# Mutating a nanobody against the Cas2 endoribonuclease

Target, bacterial CRISPR-associated endoribonuclease Cas2: MFYVVSYDITDNKKRNKIIKYLESYGVRVQYSVFEAELNETQLNSLKRNLKKSINLNEDTIRIYPLCSECRKKIETIGIDKGSYYKKDFLIV

Starting nanobody: QVQLQESGGGLVQPGGSLRLSCAASGDISSIDLMGWYRQSPGKQRELVATISTDGDAVHVYSVKGRFTISRENAKNAWYLQMNSLKPEDTGVYYCHAALKSLGVSWGQGTQVTVSS

Modelled complex:
Amino acid sequence: MFYVVSYDITDNKKRNKIIKYLESYGVRVQYSVFEAELNETQLNSLKRNLKKSINLNEDTIRIYPLCSECRKKIETIGIDKGSYYKKDFLIV
Amino acid sequence: QVQLQESGGGLVQPGGSLRLSCAASGDISSIDLMGWYRQSPGKQRELVATISTDGDAVHVYSVKGRFTISRENAKNAWYLQMNSLKPEDTGVYYCHAALKSLGVSWGQGTQVTVSS
């Protein structure tokens, strides 16, 4: 199923680590937004690992399921920032 | 610490097949998700397929039915079988692992070229 993952994480080092981790599952499409195709096992693993890694009193991660027909109707106004973040992400 | 080594890339004609392999070494128990990405020249790196430690696979729509990710637990390896290759599949293919610690590991990349 397709998911939109939005995050608000206070600590810079923790945020950068989580960004690199989320890029394993999907594509960064905005500064704090990822899109990912996940099955139930992958979603549960993602949620478990993120919960262990954030400060539950300060940080927030929201996960929105999006049906396949709704996904086809996504519109972008302005530049597609996905290509910028993908380029910046390429550190191995 | 997980190290990844790709193999199996090369030059192939349209309609042909290749099988990419990724061998993992180091702290194998720390791996939570395994996958393949590709990057065409001048384009975005894109996810191709992932497989969980339980064997559940996800393929992106553009390769569904043509590419298959699989894993071999006994060899600490996962594979990308690529069939019905098209020129647009040309690019550098990277194996990838997401770790339980939120760490990530990448292979060095292997070139796949599809041309007549």

The target site spans two helical stretches, K17 to Y25 and T41 to S53, along with strand residues V27 and E35 to L38 and loop residues G26 and N39. Numbering is sequential along each chain, with no antibody scheme applied.

All structures and binding effects here are computed, not measured. Each candidate mutates the reference, the best binder so far. The first reference is the starting nanobody, which has no reliably modelled pose.

## Candidate 1: S52M and A98L

Could S52M in CDR2 and A98L in CDR3 boost affinity for the target?

Prediction: No, they likely reduce it. Both add hydrophobic bulk, but neither design settles on the target, so contacts cannot explain the drop.

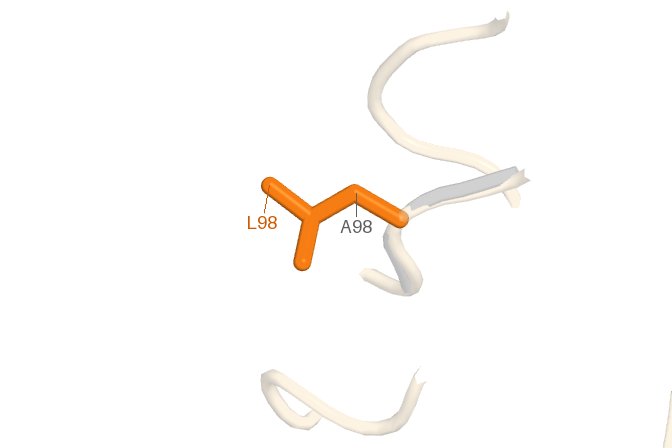
A98L, with the old binder laid onto the new pose, the old side chain gray and the new one orange; target residues, blue in these close-ups, are too distant to appear. Dashes in these pictures mark polar contacts in a single prediction; the text follows the consensus of the predictions, so the two can differ.

## Candidate 2: L102S and V104L

Briefly: what do L102S and V104L, both in CDR3, do to binding?

Prediction: They impair it. One removes a hydrophobic side chain and the other enlarges one. With the pose still uncertain, neither can be singled out.

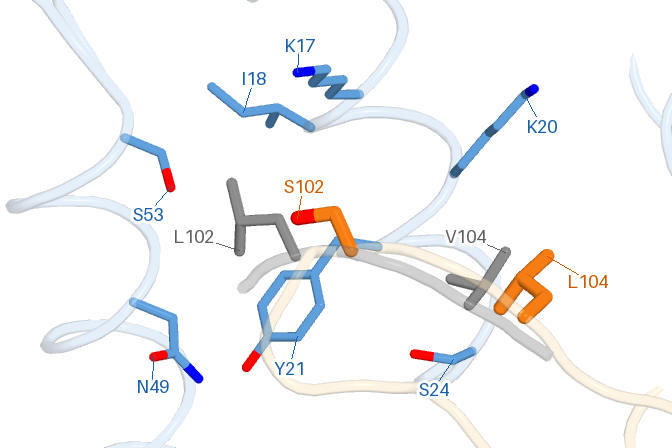
L102S and V104L with target K17, I18, K20, Y21, S24, N49 and S53.

## Candidate 3: L33N and L102V

Could L33N in CDR1 and L102V in CDR3 weaken the interaction?

Prediction: Unlikely; they should strengthen it. A credible pose emerges. Binder N33 lies against target Y25 and Q42 and hydrogen-bonds to Q42, which leucine's side chain could not do. Binder V102 nestles among target I18, Y21, N49 and S53, a partly hydrophobic patch. Either mutation may be responsible, and both enter the reference.

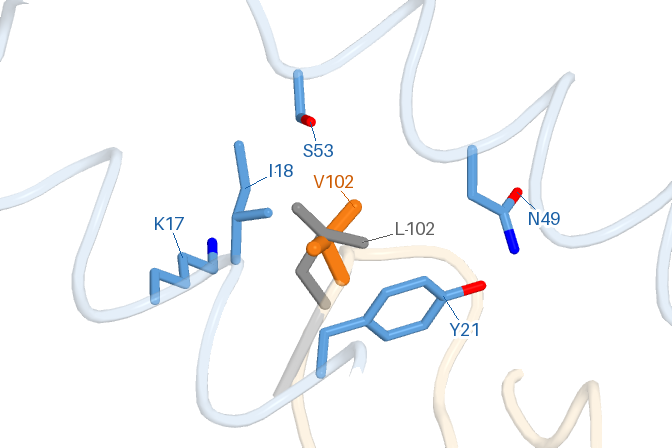
L102V with target K17, I18, Y21, N49 and S53.

## Candidate 4: T50S and V104A

How should the variant with T50S in CDR2 and V104A in CDR3 rank for binding?

Prediction: Far below the reference. Binder T50 hydrogen-bonds to target Q42, and binder V104 rests on target K20. Trimming both leaves no dependable pose. Serine keeps a hydroxyl, so lost packing is a plausible cause.

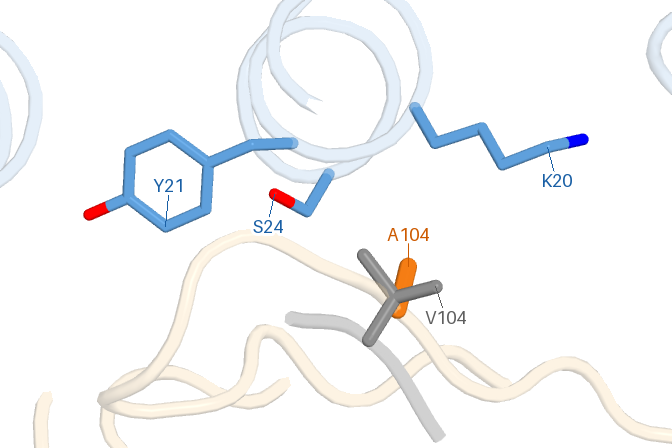
V104A with target K20, Y21 and S24.

## Candidate 5: S52R

Is this binder improved by S52R in CDR2?

Prediction: It appears not; binding worsens. The small serine sits against target T41, while the arginine variant cannot be placed reliably. A long, charged side chain may not fit there.

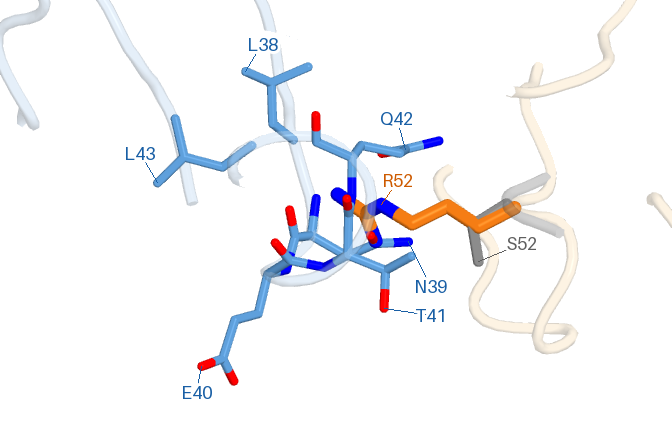
S52R, laid onto the earlier design's pose, with target L38 through L43.

## Candidate 6: A98V and L99M

With A98V and L99M in CDR3, is binding tightened or loosened?

Prediction: Greatly loosened, by the look of it. Binder A98 fits against target Y21 and Y25, whereas binder L99 only grazes target Y21 and N49. The pose becomes uncertain. Valine may crowd the tyrosines, though methionine could also contribute.

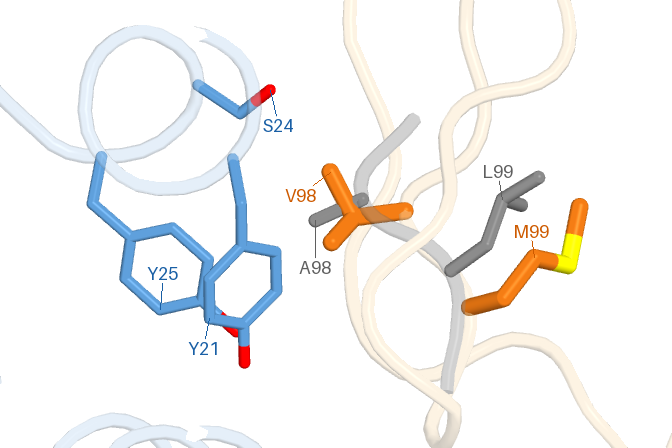
A98V and L99M with target Y21, S24 and Y25.

## Candidate 7: N33E and A98L

Could N33E in CDR1 and A98L in CDR3 boost affinity?

Prediction: No, they likely reduce it sharply, and no clear pose remains. Glutamate replaces the neutral amide bonded to target Q42 with a longer, charged group. Leucine adds bulk where alanine meets target Y21 and Y25. Either could disrupt the fit.

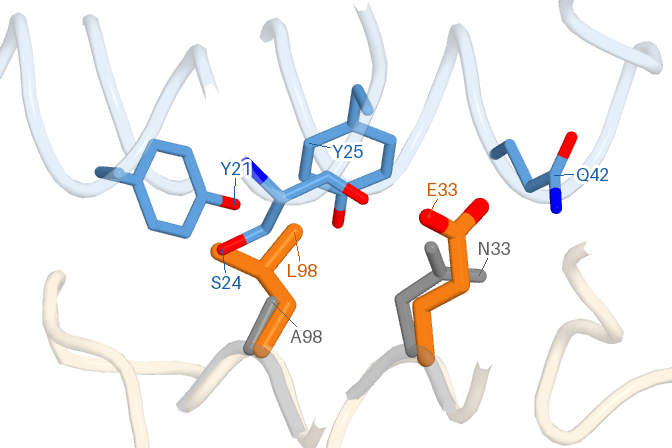
N33E and A98L, laid onto the earlier design's pose, with target Y21, S24, Y25 and Q42.

## Candidate 8: D32N

Briefly: D32N in CDR1 and binding?

Prediction: It impairs it severely. Binder D32 hydrogen-bonds to target N49. Asparagine is nearly the same size, yet the variant finds no settled pose. This suggests the negative charge matters, perhaps because target R48 is nearby.

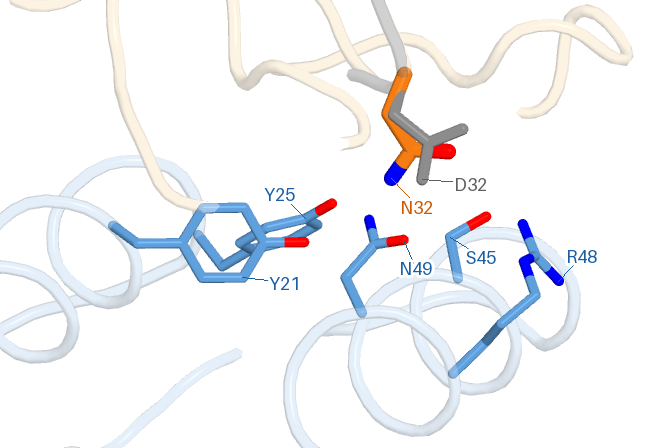
D32N, laid onto the earlier design's pose, with target Y21, Y25, S45, R48 and N49.

## Candidate 9: A98N

Could A98N in CDR3 weaken the interaction?

Prediction: Yes, it likely does. Alanine's methyl group meets target Y21 and Y25, and with asparagine the placement is doubtful. Since the candidates carrying valine or leucine here also fall behind, limited space is a reasonable inference.

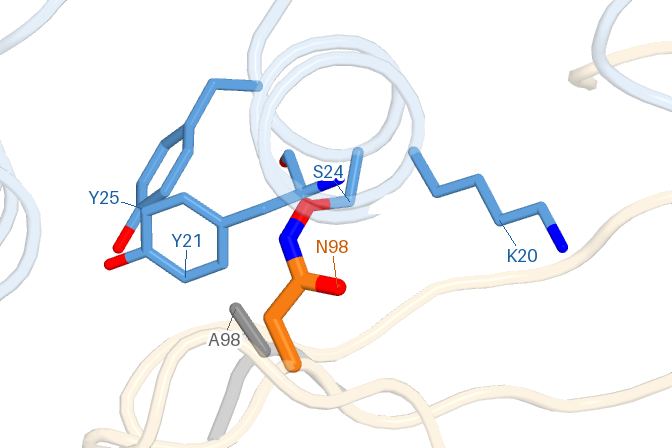
A98N with target K20, Y21, S24 and Y25.

## Candidate 10: N33V

How should the CDR1 variant N33V rank for binding?

Prediction: Below the reference, with no trustworthy pose. Valine could offer target Y25 a hydrophobic surface but cannot replace asparagine's hydrogen bond to target Q42. The amide seems to matter in its own right.

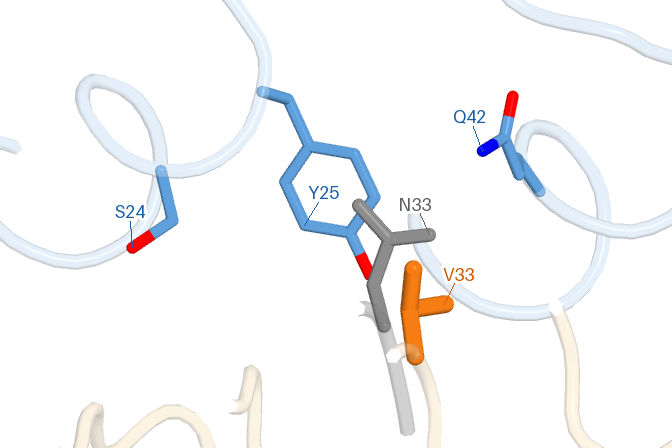
N33V with target S24, Y25 and Q42.

## Candidate 11: S52A and D54E

Is this binder improved by S52A and D54E in CDR2?

Prediction: It appears so. Alanine keeps serine's contact with target T41, consistent with a preference for small residues there. Aspartate leans on and hydrogen-bonds to the same threonine, whereas glutamate merely brushes it. These contacts do not explain the gain. Both mutations join the reference.

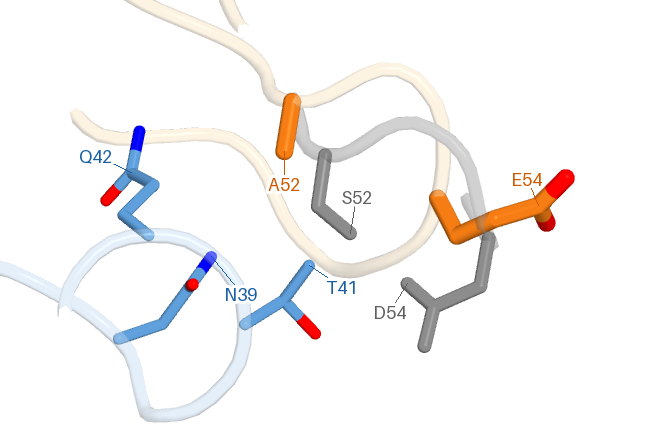
S52A and D54E with target N39, T41 and Q42.

## Candidate 12: E54R

With E54R in CDR2, is binding tightened or loosened?

Prediction: Seemingly neither. Both side chains only skim target T41, which may be why reversing the charge matters little. The reference keeps E54.

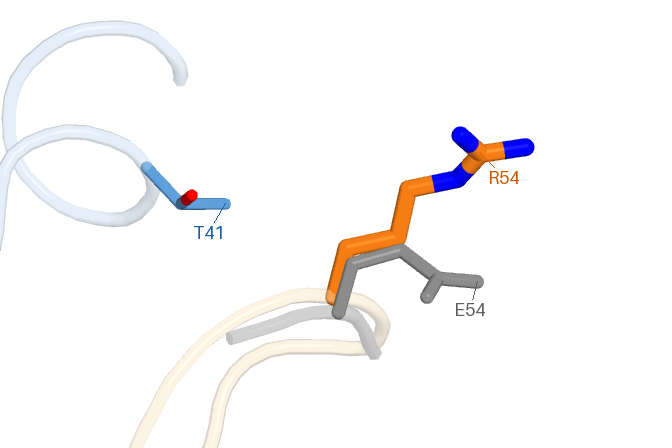
E54R with target T41.

## Candidate 13: D32Q and G103I

Could D32Q in CDR1 and G103I in CDR3 boost affinity?

Prediction: No, they likely reduce it. Binder D32 touches target S45 and hydrogen-bonds to target N49, while binder G103 lies at the fringe of target K17 and Y21. The variant's pose is unresolved. Losing the charge could suffice, as D32N suggests, but isoleucine's bulk is also a suspect.

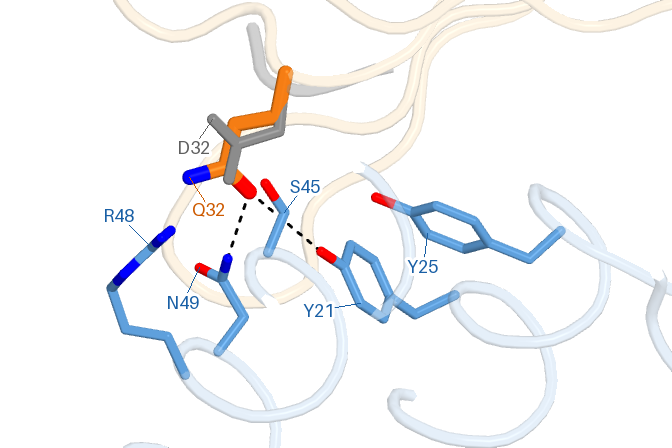
D32Q with target Y21, Y25, S45, R48 and N49.

## Candidate 14: K100D and S101D

Briefly: what do K100D and S101D in CDR3 do to binding?

Prediction: They have no appreciable effect, although the pose shifts. Binder position 100 trades a faint contact with target N49 for a backbone hydrogen bond to target K52. Position 101 keeps its backbone bond to target K17. Binder D32 gains a salt bridge with target R48, and binder V102 reaches target K17. The added contacts bring no net predicted gain, and the reference stands.

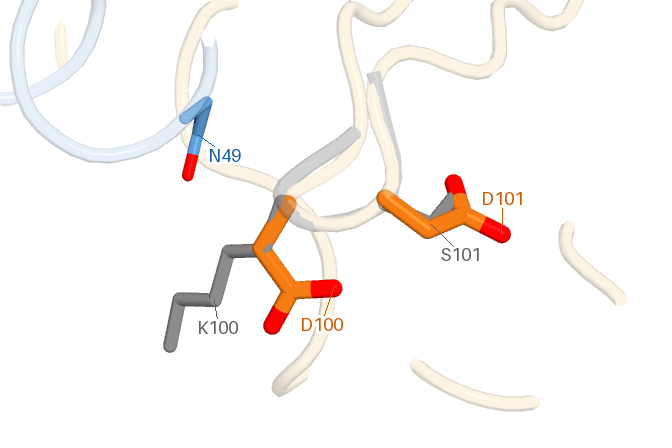
K100D and S101D with target N49.

## Candidate 15: G103A

Could G103A in CDR3 weaken the interaction?

Prediction: Unlikely; it should stay similar. Like glycine, alanine makes only glancing contact with target K17 and Y21, so there seems to be room for a methyl group. Binder Y37 gains contact with target E23, but the reference keeps G103.

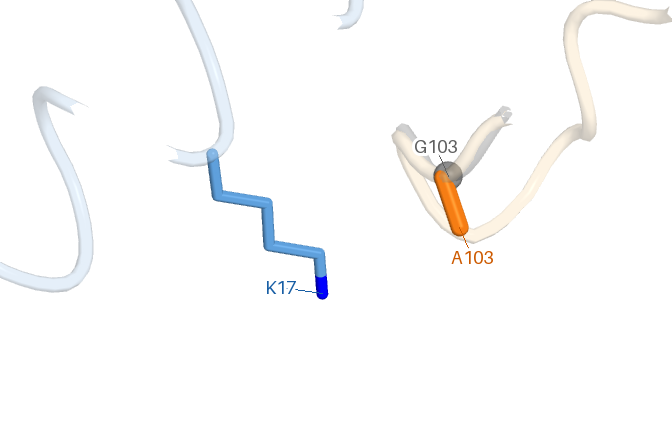
G103A with target K17.

## Candidate 16: N33I and L99M

How should the variant with N33I in CDR1 and L99M in CDR3 rank for binding?

Prediction: Far below the reference, and without a convincing pose. Binder N33 now hydrogen-bonds to both target Q42 and the backbone of target S24 while touching target Y25. Isoleucine's side chain can make neither bond. Binder L99 is marginal to target Y21 and N49, but L99M also appears in candidate 6 and may share the blame.

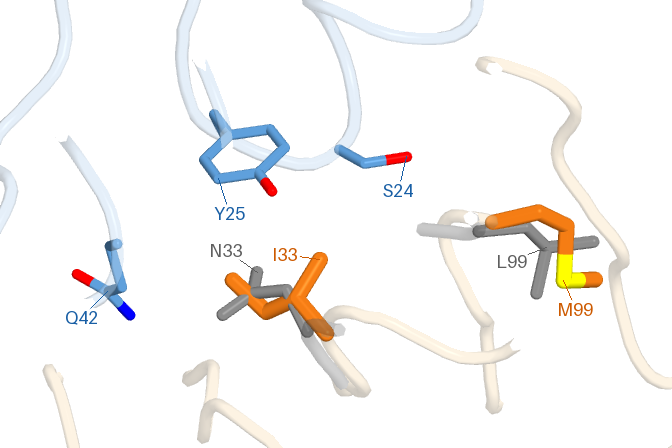
N33I and L99M with target S24, Y25 and Q42.

## Candidate 17: D32S

Is this binder improved by D32S in CDR1?

Prediction: It appears not; binding worsens. Aspartate engages target S45 and N49, whereas the shorter, neutral serine leaves the pose in doubt. All three neutral replacements fall behind, pointing to a need for the carboxylate.

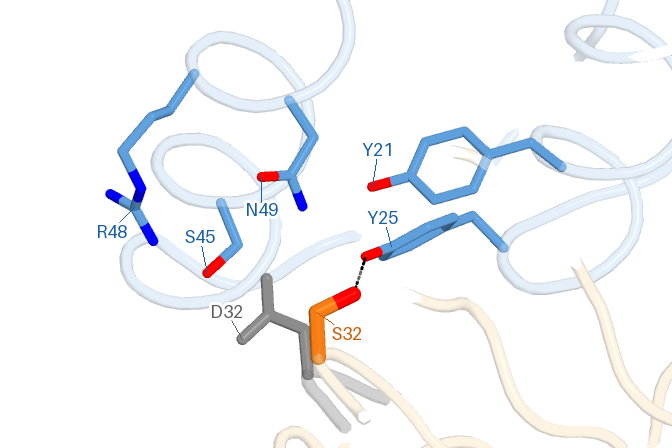
D32S with target Y21, Y25, S45, R48 and N49.

## Candidate 18: H96F

With H96F in CDR3, is binding tightened or loosened?

Prediction: Greatly tightened, by the look of it. Both rings rest against target S24, but phenylalanine has no polar nitrogens to satisfy when buried, which may allow a closer fit. Binder L47 also gains contact with target G26, and binder V104 with target S24. H96F enters the reference.

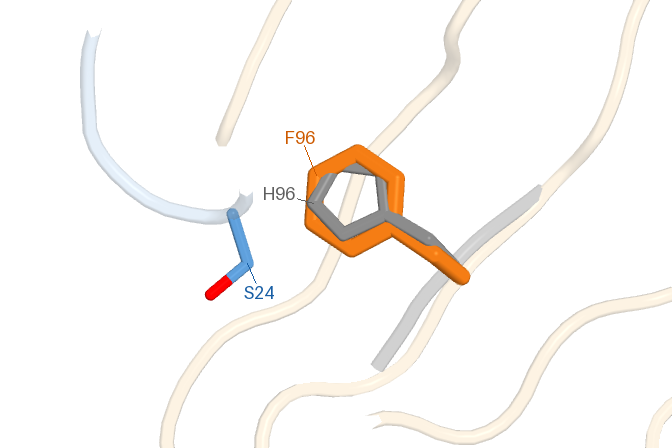
H96F with target S24.

## Candidate 19: A57G

Could A57G in CDR2 boost affinity?

Prediction: Yes, it likely does. Alanine has no consistent target contact, while glycine makes a backbone hydrogen bond to target Q42. Binder L47 gains contact with target V27, binder E54's backbone bonds to target N39, and binder H59 bonds to the backbone of target E37.

In exchange, binder T50 loses its bond to target Q42, binder A52 leaves target T41, and binder D56 loses its backbone bond to target N39. Glycine's flexibility may let the loop reseat itself. A57G is kept.

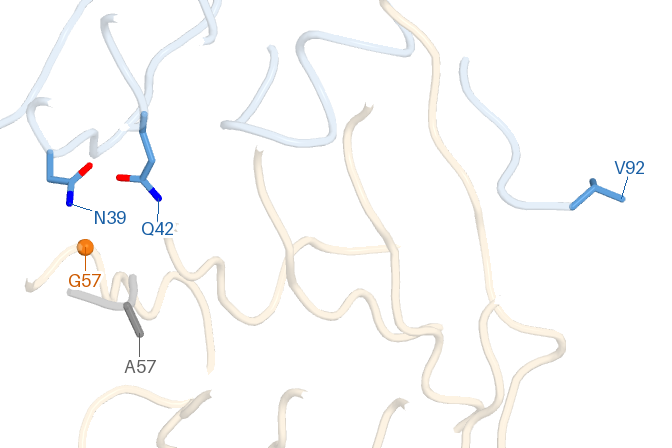
A57G with target N39, Q42 and V92.

## The final design

Candidate 19 is the best overall, carrying L33N, S52A, D54E, A57G, H96F and L102V. It has a confidently modelled interface and is predicted to bind far better than the starting nanobody.

Final sequence: QVQLQESGGGLVQPGGSLRLSCAASGDISSIDNMGWYRQSPGKQRELVATIATEGDGVHVYSVKGRFTISRENAKNAWYLQMNSLKPEDTGVYYCFAALKSVGVSWGQGTQVTVSS

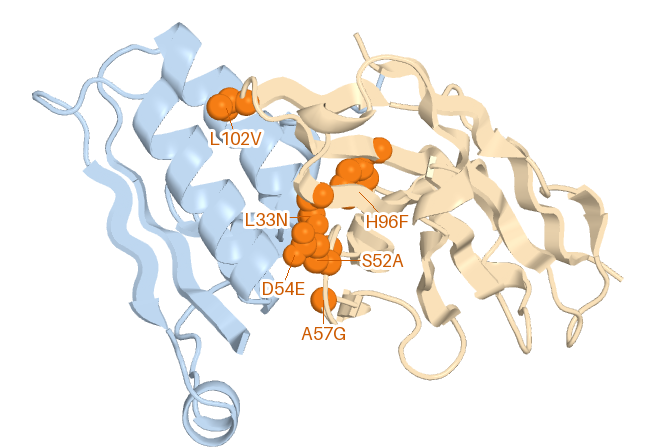
The whole final complex, with the target pale blue, the binder pale orange and side chains that differ from the start as orange spheres.

## What this target wants from a binder

In CDR1, the predictions favor precise polar chemistry. Binder D32 supplies a carboxylate that forms a salt bridge with target R48 and a hydrogen bond to target N49. Binder N33 supplies an amide linking target Q42 to the backbone of target S24.

In CDR3, they favor hydrophobic groups of the right size: binder F96 against target S24, a small A98 against target Y25, and V102 and V104 around target Y21. Binder S101 adds a backbone bond to target K17.

In CDR2, they favor small residues, with binder A52 and G57 beside target Q42. Binder H59 and framework Y61 hydrogen-bond to the backbone of target E37, while framework Y37 and L47 cover target E23, G26 and V27.

Binder positions 54, 100, 101 and 103 tolerate some substitution, although K100 ends up near the like-charged target R48. The predictions argue against neutralizing binder position 32, replacing the amide at 33, enlarging 52 or 98, or trimming 50 and 104 together.